One cysteine stood out at this site, the second in a motif of the kind that anchors heme in c-type cytochromes. The target was a cytochrome c from Pseudomonadota, and the binder was a nanobody. Every structure here was computed, and every verdict on binding was a prediction from a modelled interface, never a measurement.

The target sequence: MRRVGRLRAVLCAMALTVVGSAASHAQDRSGFEAKIEYCKTCHGLSAQGYRGWFPMPRLAGQQPQYLENQLRAFLEHRRTNPVMANAAHGLSSAMIASLATHLKNLDPKPIGGAPRGSLAVGKRIYEEGLPDSNVPACAACHGSDGKGQNEIPRLAGQLYEYTVGQLAGWTKTRGSATDTSAIMAPTSHNLARSQVEAVAAYVSYMQ

The starting nanobody: QVQLVESGGGLVQPGRSLRLSCAASGYTISTSFMAWYRQAPGKQRELVASISSGGATFYADSVKGRFTISRDNGKNTVYLQMNSLKPEDTAVYYCNVINKGYWGQGTQVTVSS

The two are predicted to dock like this:
Amino acid sequence: MRRVGRLRAVLCAMALTVVGSAASHAQDRSGFEAKIEYCKTCHGLSAQGYRGWFPMPRLAGQQPQYLENQLRAFLEHRRTNPVMANAAHGLSSAMIASLATHLKNLDPKPIGGAPRGSLAVGKRIYEEGLPDSNVPACAACHGSDGKGQNEIPRLAGQLYEYTVGQLAGWTKTRGSATDTSAIMAPTSHNLARSQVEAVAAYVSYMQ
Amino acid sequence: QVQLVESGGGLVQPGRSLRLSCAASGYTISTSFMAWYRQAPGKQRELVASISSGGATFYADSVKGRFTISRDNGKNTVYLQMNSLKPEDTAVYYCNVINKGYWGQGTQVTVSS
């Protein structure tokens, strides 16, 4: 008789146990994969961001604690964006953590395309700040490499248009009650428009 | 009313160490980001190191691996441990509360053979 005896019975029992475990992990992986693909529909196939009239920010390489905090802020309307509030709706804490961890591990090249004329100005603002205007060096919080840490977001490779919009309109979409908004609100307020554009261009090219 | 008082500067030979202290009064630093800046003669003020309220640290590339920023919220004090000092580290060192515009008067560090 072909290979069907006691080895098949053991494989069937192990297969039932493995199938049960595999089915549970496949459901979890399928649910996660559906959610991550949904994020990439707007944020780019590598989560690198999408330039356009309504720029979709880069999520790749972002600090997980920052991503979790922002998804909760959208859901709780502490950060205003109806599209992202809707996208965050129904995400469990476990799913948010899994998405944030996955996105941290992506490292696509920056999209580029920002104006280059003010990169030297942007670099100086990033590294030194504007002490006379009470603008701290961006590197003092976001790091000299722009990668952030913990709740402090990565800026390296972030889309120019997104960064301009966030700095220029910080308080319109973000309340002053969050710890990060309490630091960034006065910083963004004290930047002139040309300074916002210069630093946004600079960070958009950081690797 | 708010005062930041730097201390611990001095004249030292290359390769030696100094520890700077910044004692705050009239302001509680526990929820603030704190920084050390320096200014050499004829140069602009530059960031040296910073520490978040949660203890995350950031360093200028020129001092990374040699300098360590720390905080003691119980003493309302920030420190800068400066090891392997070089003549290029010669400057006035200032303590700063980030986003509050509070600066100390500075302490001179001179590294000279």

Numbering ran sequentially along each chain, without an antibody scheme. Our cysteine was the target's C141, and the binder's F33 and F58 both rested against it. The starting nanobody served as the first working design.

In the first design, F33R/T57A/I98A seemed to diminish predicted affinity. The binder's F33, in CDR1, had packed against the target's C141, I152 and I183, while I98, in CDR3, lay on P136 and T57, in CDR2, only grazed Q149. No reliable pose emerged, perhaps because a charge had entered a nonpolar patch as neighbouring packing shrank.

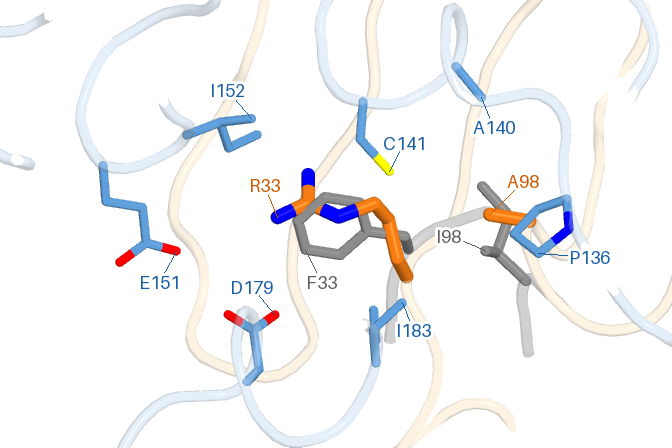
F33R and I98A near target P136, C141, I152 and I183, with old side chains gray, new ones orange and target residues blue. The close-ups each come from a single predicted structure, whose polar contacts are dashed; the text follows the consensus of the predictions, so the two can differ.

With F33D/I98V installed, the binder was predicted to be inferior. Aspartate replaced the ring on C141, I152 and I183 with a short, charged group, and valine shortened the side chain on P136. The placement was too uncertain to reveal new contacts.

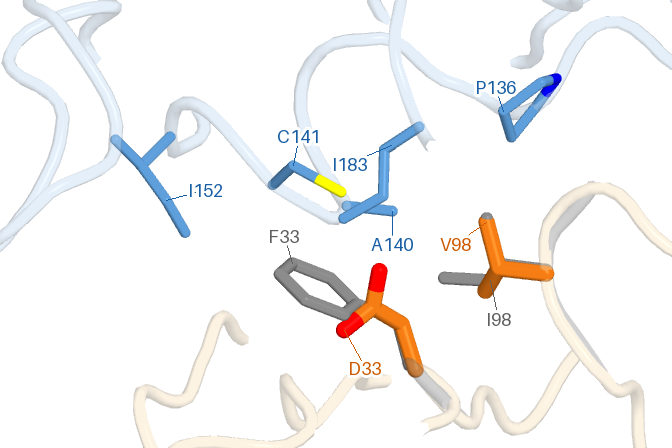
F33D/I98V laid onto the earlier pose, beside target P136, C141, I152 and I183.

As a result of S50T/F58Y, predicted affinity fell. In CDR2, S50 had hydrogen-bonded to the target's A140 backbone, and F58 had covered A140 through G143, plus Q149 and I152. Adding a methyl and a hydroxyl may have crowded this region, though the model settled on no pose that could show it.

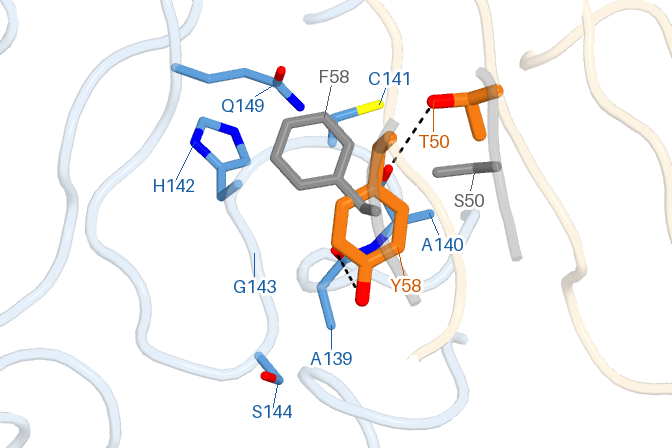
S50T/F58Y beside target A140, C141, H142, G143 and Q149.

F33L/K100R appeared to weaken modelled binding. Leucine kept the binder's position 33 hydrophobic without its flat ring, and arginine kept the charge of K100, which had only brushed the target's N134. Even these conservative mutations left the docking uncertain.

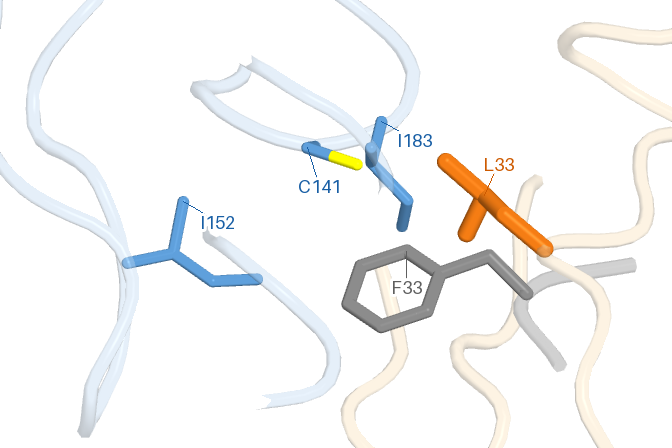
F33L beside target C141, I152 and I183.

Carrying F33V/S50A/K100G, the binder was expected to bind less well. All three side chains shrank, and alanine could not make serine's hydrogen bond to the target's A140. Lost filling was a plausible cause, but there was no dependable pose to check.

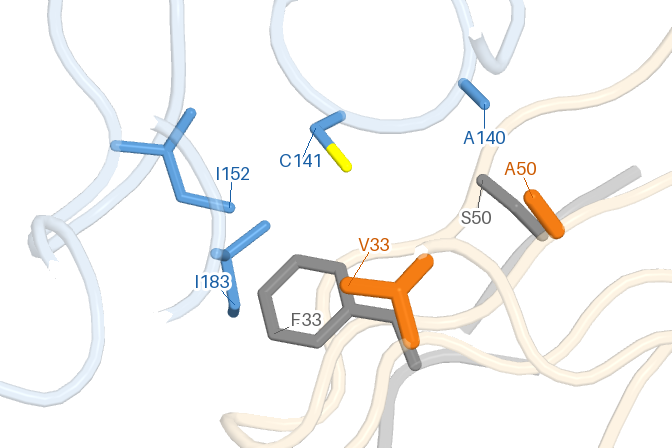
F33V and S50A near target A140, C141, I152 and I183.

F58L/N99S/G101A cost the binder predicted affinity. Besides removing the F58 ring, it altered CDR3, where N99 had hydrogen-bonded to the target's T187 and the backbone of I183, and the backbones of N99 and G101 had both bonded to N134. Serine may have been too short for that network, although the complex could not be modelled with confidence.

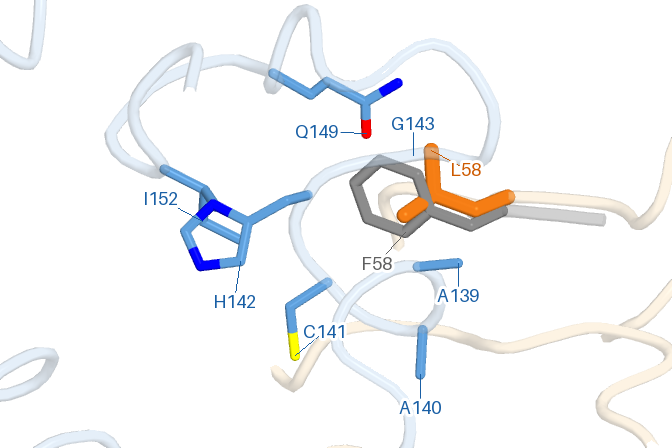
F58L beside target A140, C141, H142, Q149 and I152.

F33M/S50L/N99Q seemed to lower computed affinity. Methionine replaced the ring on the target's I183, leucine removed the hydroxyl facing A140, and glutamine carried the amide that had met T187 one carbon farther out. Hydrogen bonds depend on such distances, but an unresolved pose left the cause open.

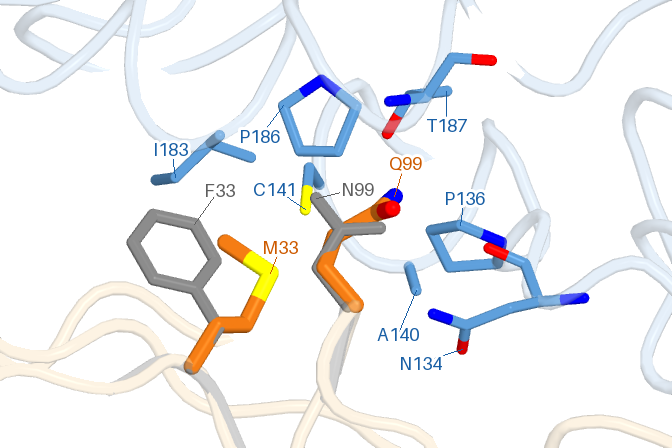
F33M and N99Q laid onto the earlier pose, near target C141, I183 and T187.

With F58K/I98F/N99Y in place, the model predicted a poorer binder. Lysine brought a charge where a ring had covered the target's C141, and two bulky aromatics replaced the residues on P136. Either change could have spoiled the fit, and no trustworthy arrangement was found.

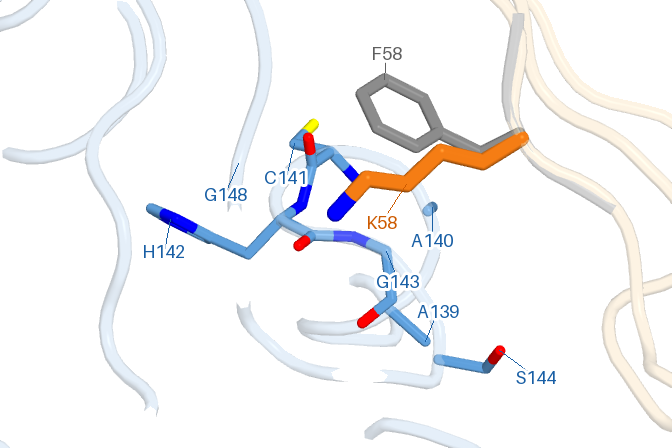
F58K laid onto the earlier pose, beside target A140, C141, H142 and G143.

After F33E/S50V/G101S, predicted affinity dropped. Glutamate put an acid where F33 had met the target's I152 and I183, valine gave up the bond to A140, and serine restricted a glycine backbone that had bonded to N134. Where the binder now sat was unclear.

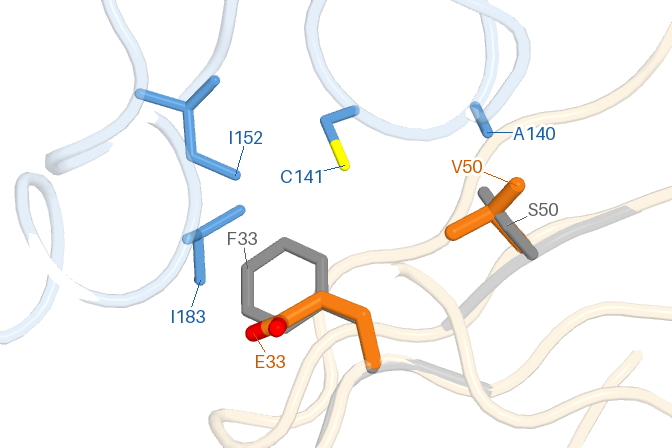
F33E and S50V laid onto the earlier pose, near target A140, C141, I152 and I183.

F33Y/N99R appeared to diminish modelled affinity. Tyrosine preserved the ring, but arginine replaced the compact amide between the target's I183 and T187 with a long, charged chain. Without a credible pose, I could not separate their effects.

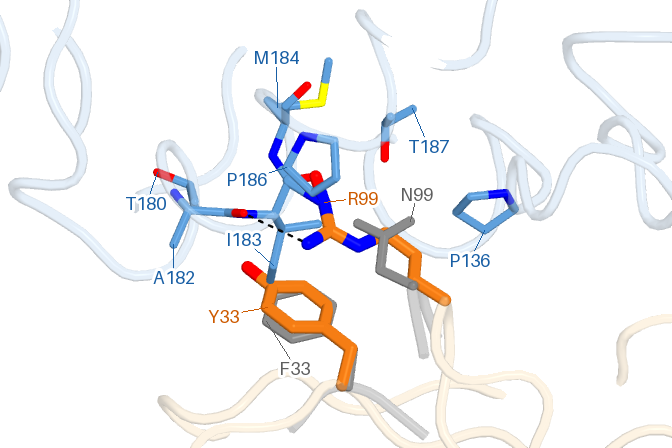
F33Y/N99R near target P136, I183, P186 and T187.

With A56G/T57V/Y59K installed, the binder was predicted to fare worse. These CDR2 residues had made modest contacts, A56 packing on the target's Q149, T57 skimming it and Y59 skimming S144. The modelled pose became unreliable, which such light contacts did little to explain.

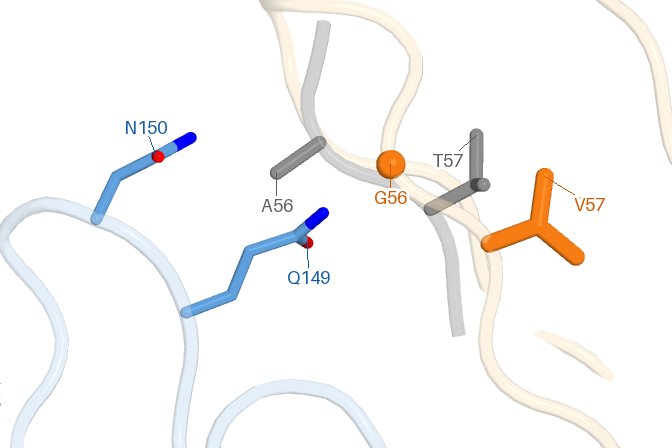
A56G and T57V beside target Q149 and N150.

As a result of S50I/S52L, predicted affinity rose greatly, and this became the working design. The binder's S52 had lacked a steady partner, whereas L52 packed on the target's T180. I50 gave up the hydrogen bond to A140 and only grazed P136, A140 and C141.

The whole pose shifted as well. The binder's F33 left C141 and I152 and gained A182, while in the framework Y37 gained P131 and L47 lost A139. I inferred that the added nonpolar bulk favored this new seating, though neither mutation was tried alone.

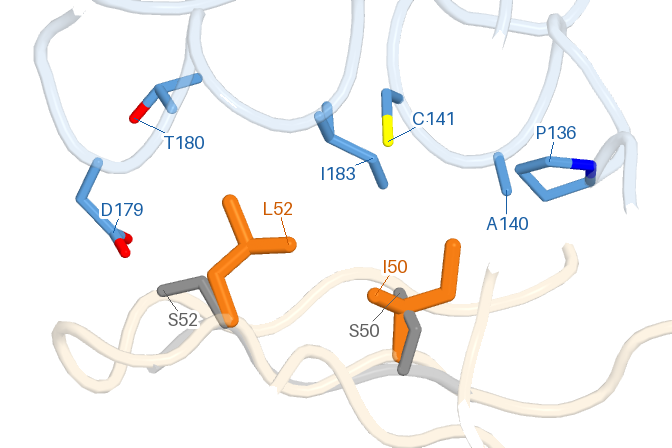
S50I/S52L near target P136, A140, C141 and T180, with the old binder laid onto the new pose.

On that new background, F33L/S53Y seemed to diminish predicted affinity sharply. In CDR2, S53 had been hydrogen-bonding to the target's D179, and tyrosine packed on A182 instead. L33 kept I183 but lost A182, and L52 picked up I183. The extra packing may have been a poor trade for a small hydroxyl paired with an acid.

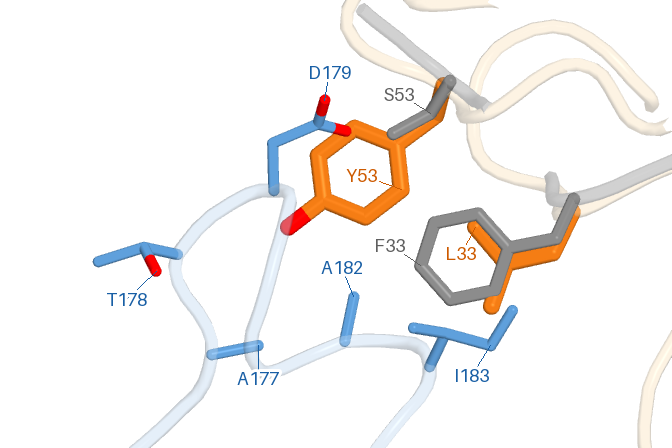
F33L/S53Y beside target D179, A182 and I183.

With I50M/S53G/K100H installed, the binder was expected to be inferior. M50 packed more fully on the target's P136 and C141, and H100, like the lysine, hardly touched N134. G53, however, could only skim D179. Losing that hydrogen bond was again a plausible cost, though never an isolated one.

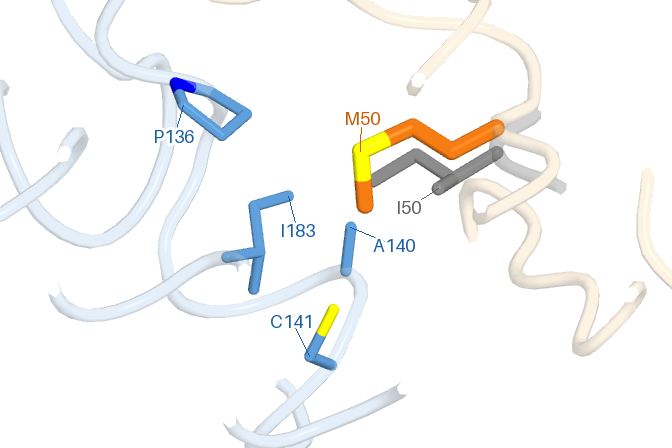
I50M beside target P136, A140, C141 and I183.

As a result of F33D/I98V/G101N, predicted affinity was gained, and this became the working design. V98 kept isoleucine's packing on the target's P136 and I183. D33 lost A182 and merely brushed I183, and N101 lost the backbone bond to N134, but the binder's N99 gained a backbone hydrogen bond to N190.

That bond may have helped, although the contacts did not fully explain the gain. F33D/I98V had hurt the starting design, so the shifted pose, the accompanying G101N, or both apparently changed what the interface could accept.

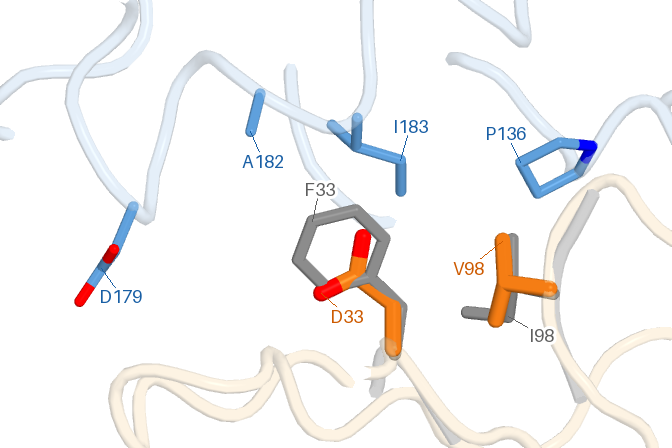
F33D and I98V near target P136, A182 and I183.

L52P/N96H/V98A appeared to reduce modelled affinity severely. Proline replaced the leucine on the target's T180 and constrained the CDR2 backbone, while alanine cut back the side chain on P136 and I183. N96 had scarcely reached N134. Weakening two packing points together might explain why no convincing pose remained.

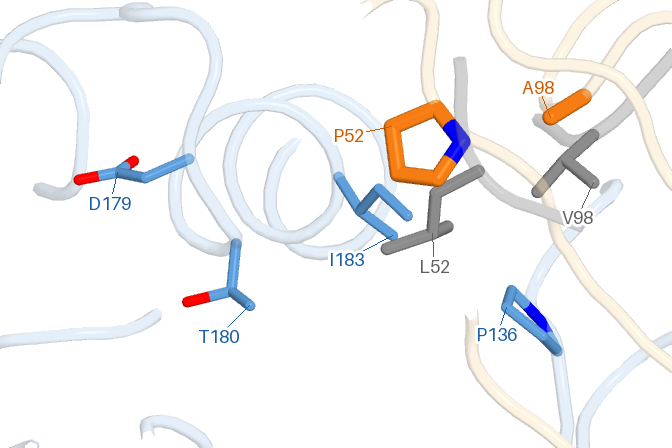
L52P and V98A near target P136, T180 and I183.

With L52Q/F58W installed, the binder was predicted to be far inferior. Glutamine made the side chain on the target's T180 polar, and tryptophan enlarged the ring on A140, C141, Q149 and I152. Either might have disturbed the fit, but the model could not place this binder reliably.

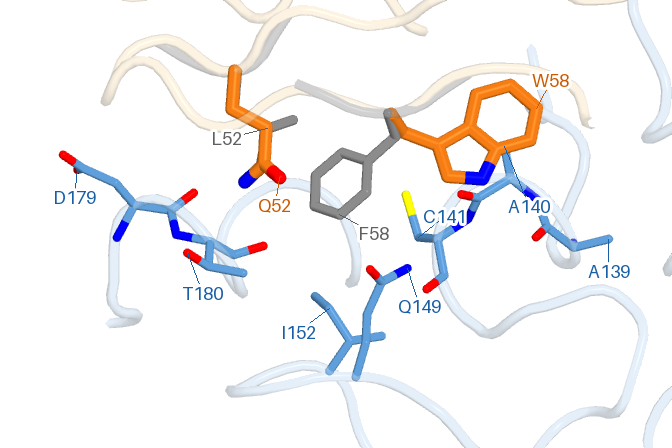
L52Q/F58W laid onto the earlier pose, near target A140, C141, I152 and T180.

The best design overall therefore carried S50I/S52L and F33D/I98V/G101N. It was predicted to bind far better than the start, with a confidently modelled interface.

Its sequence: QVQLVESGGGLVQPGRSLRLSCAASGYTISTSDMAWYRQAPGKQRELVAIILSGGATFYADSVKGRFTISRDNGKNTVYLQMNSLKPEDTAVYYCNVVNKNYWGQGTQVTVSS

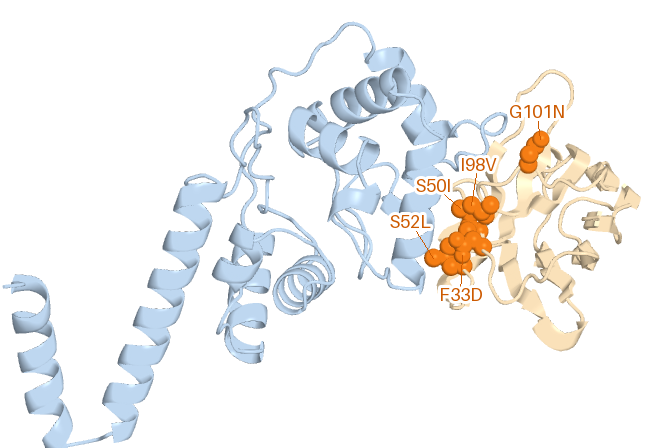
The final complex, with the target pale blue, the binder pale orange and side chains that differ from the start as orange spheres.

So what did this target want? The predictions favored nonpolar packing at three places: the binder's F58 over the target's A140, C141, Q149 and I152, L52 on T180, introduced together with I50, and a branched residue such as V98 on P136 and I183. They also favored a compact amide at 99, where asparagine packed on P186 and hydrogen-bonded to T187, to the N134 backbone and, through its own backbone, to N190. The framework contributed too, with Y37 and R45 on the target's P131 and D61 bonded to S144, though these were never varied.

The predictions argued against replacing F58 or N99, putting proline or glutamine at 52, using alanine or phenylalanine at 98, and removing the serine at 53 that could bond to D179. Position 33 depended on context, accepting aspartate only in the shifted pose alongside V98 and N101. Since every design combined mutations, these preferences were inferences from groups of changes.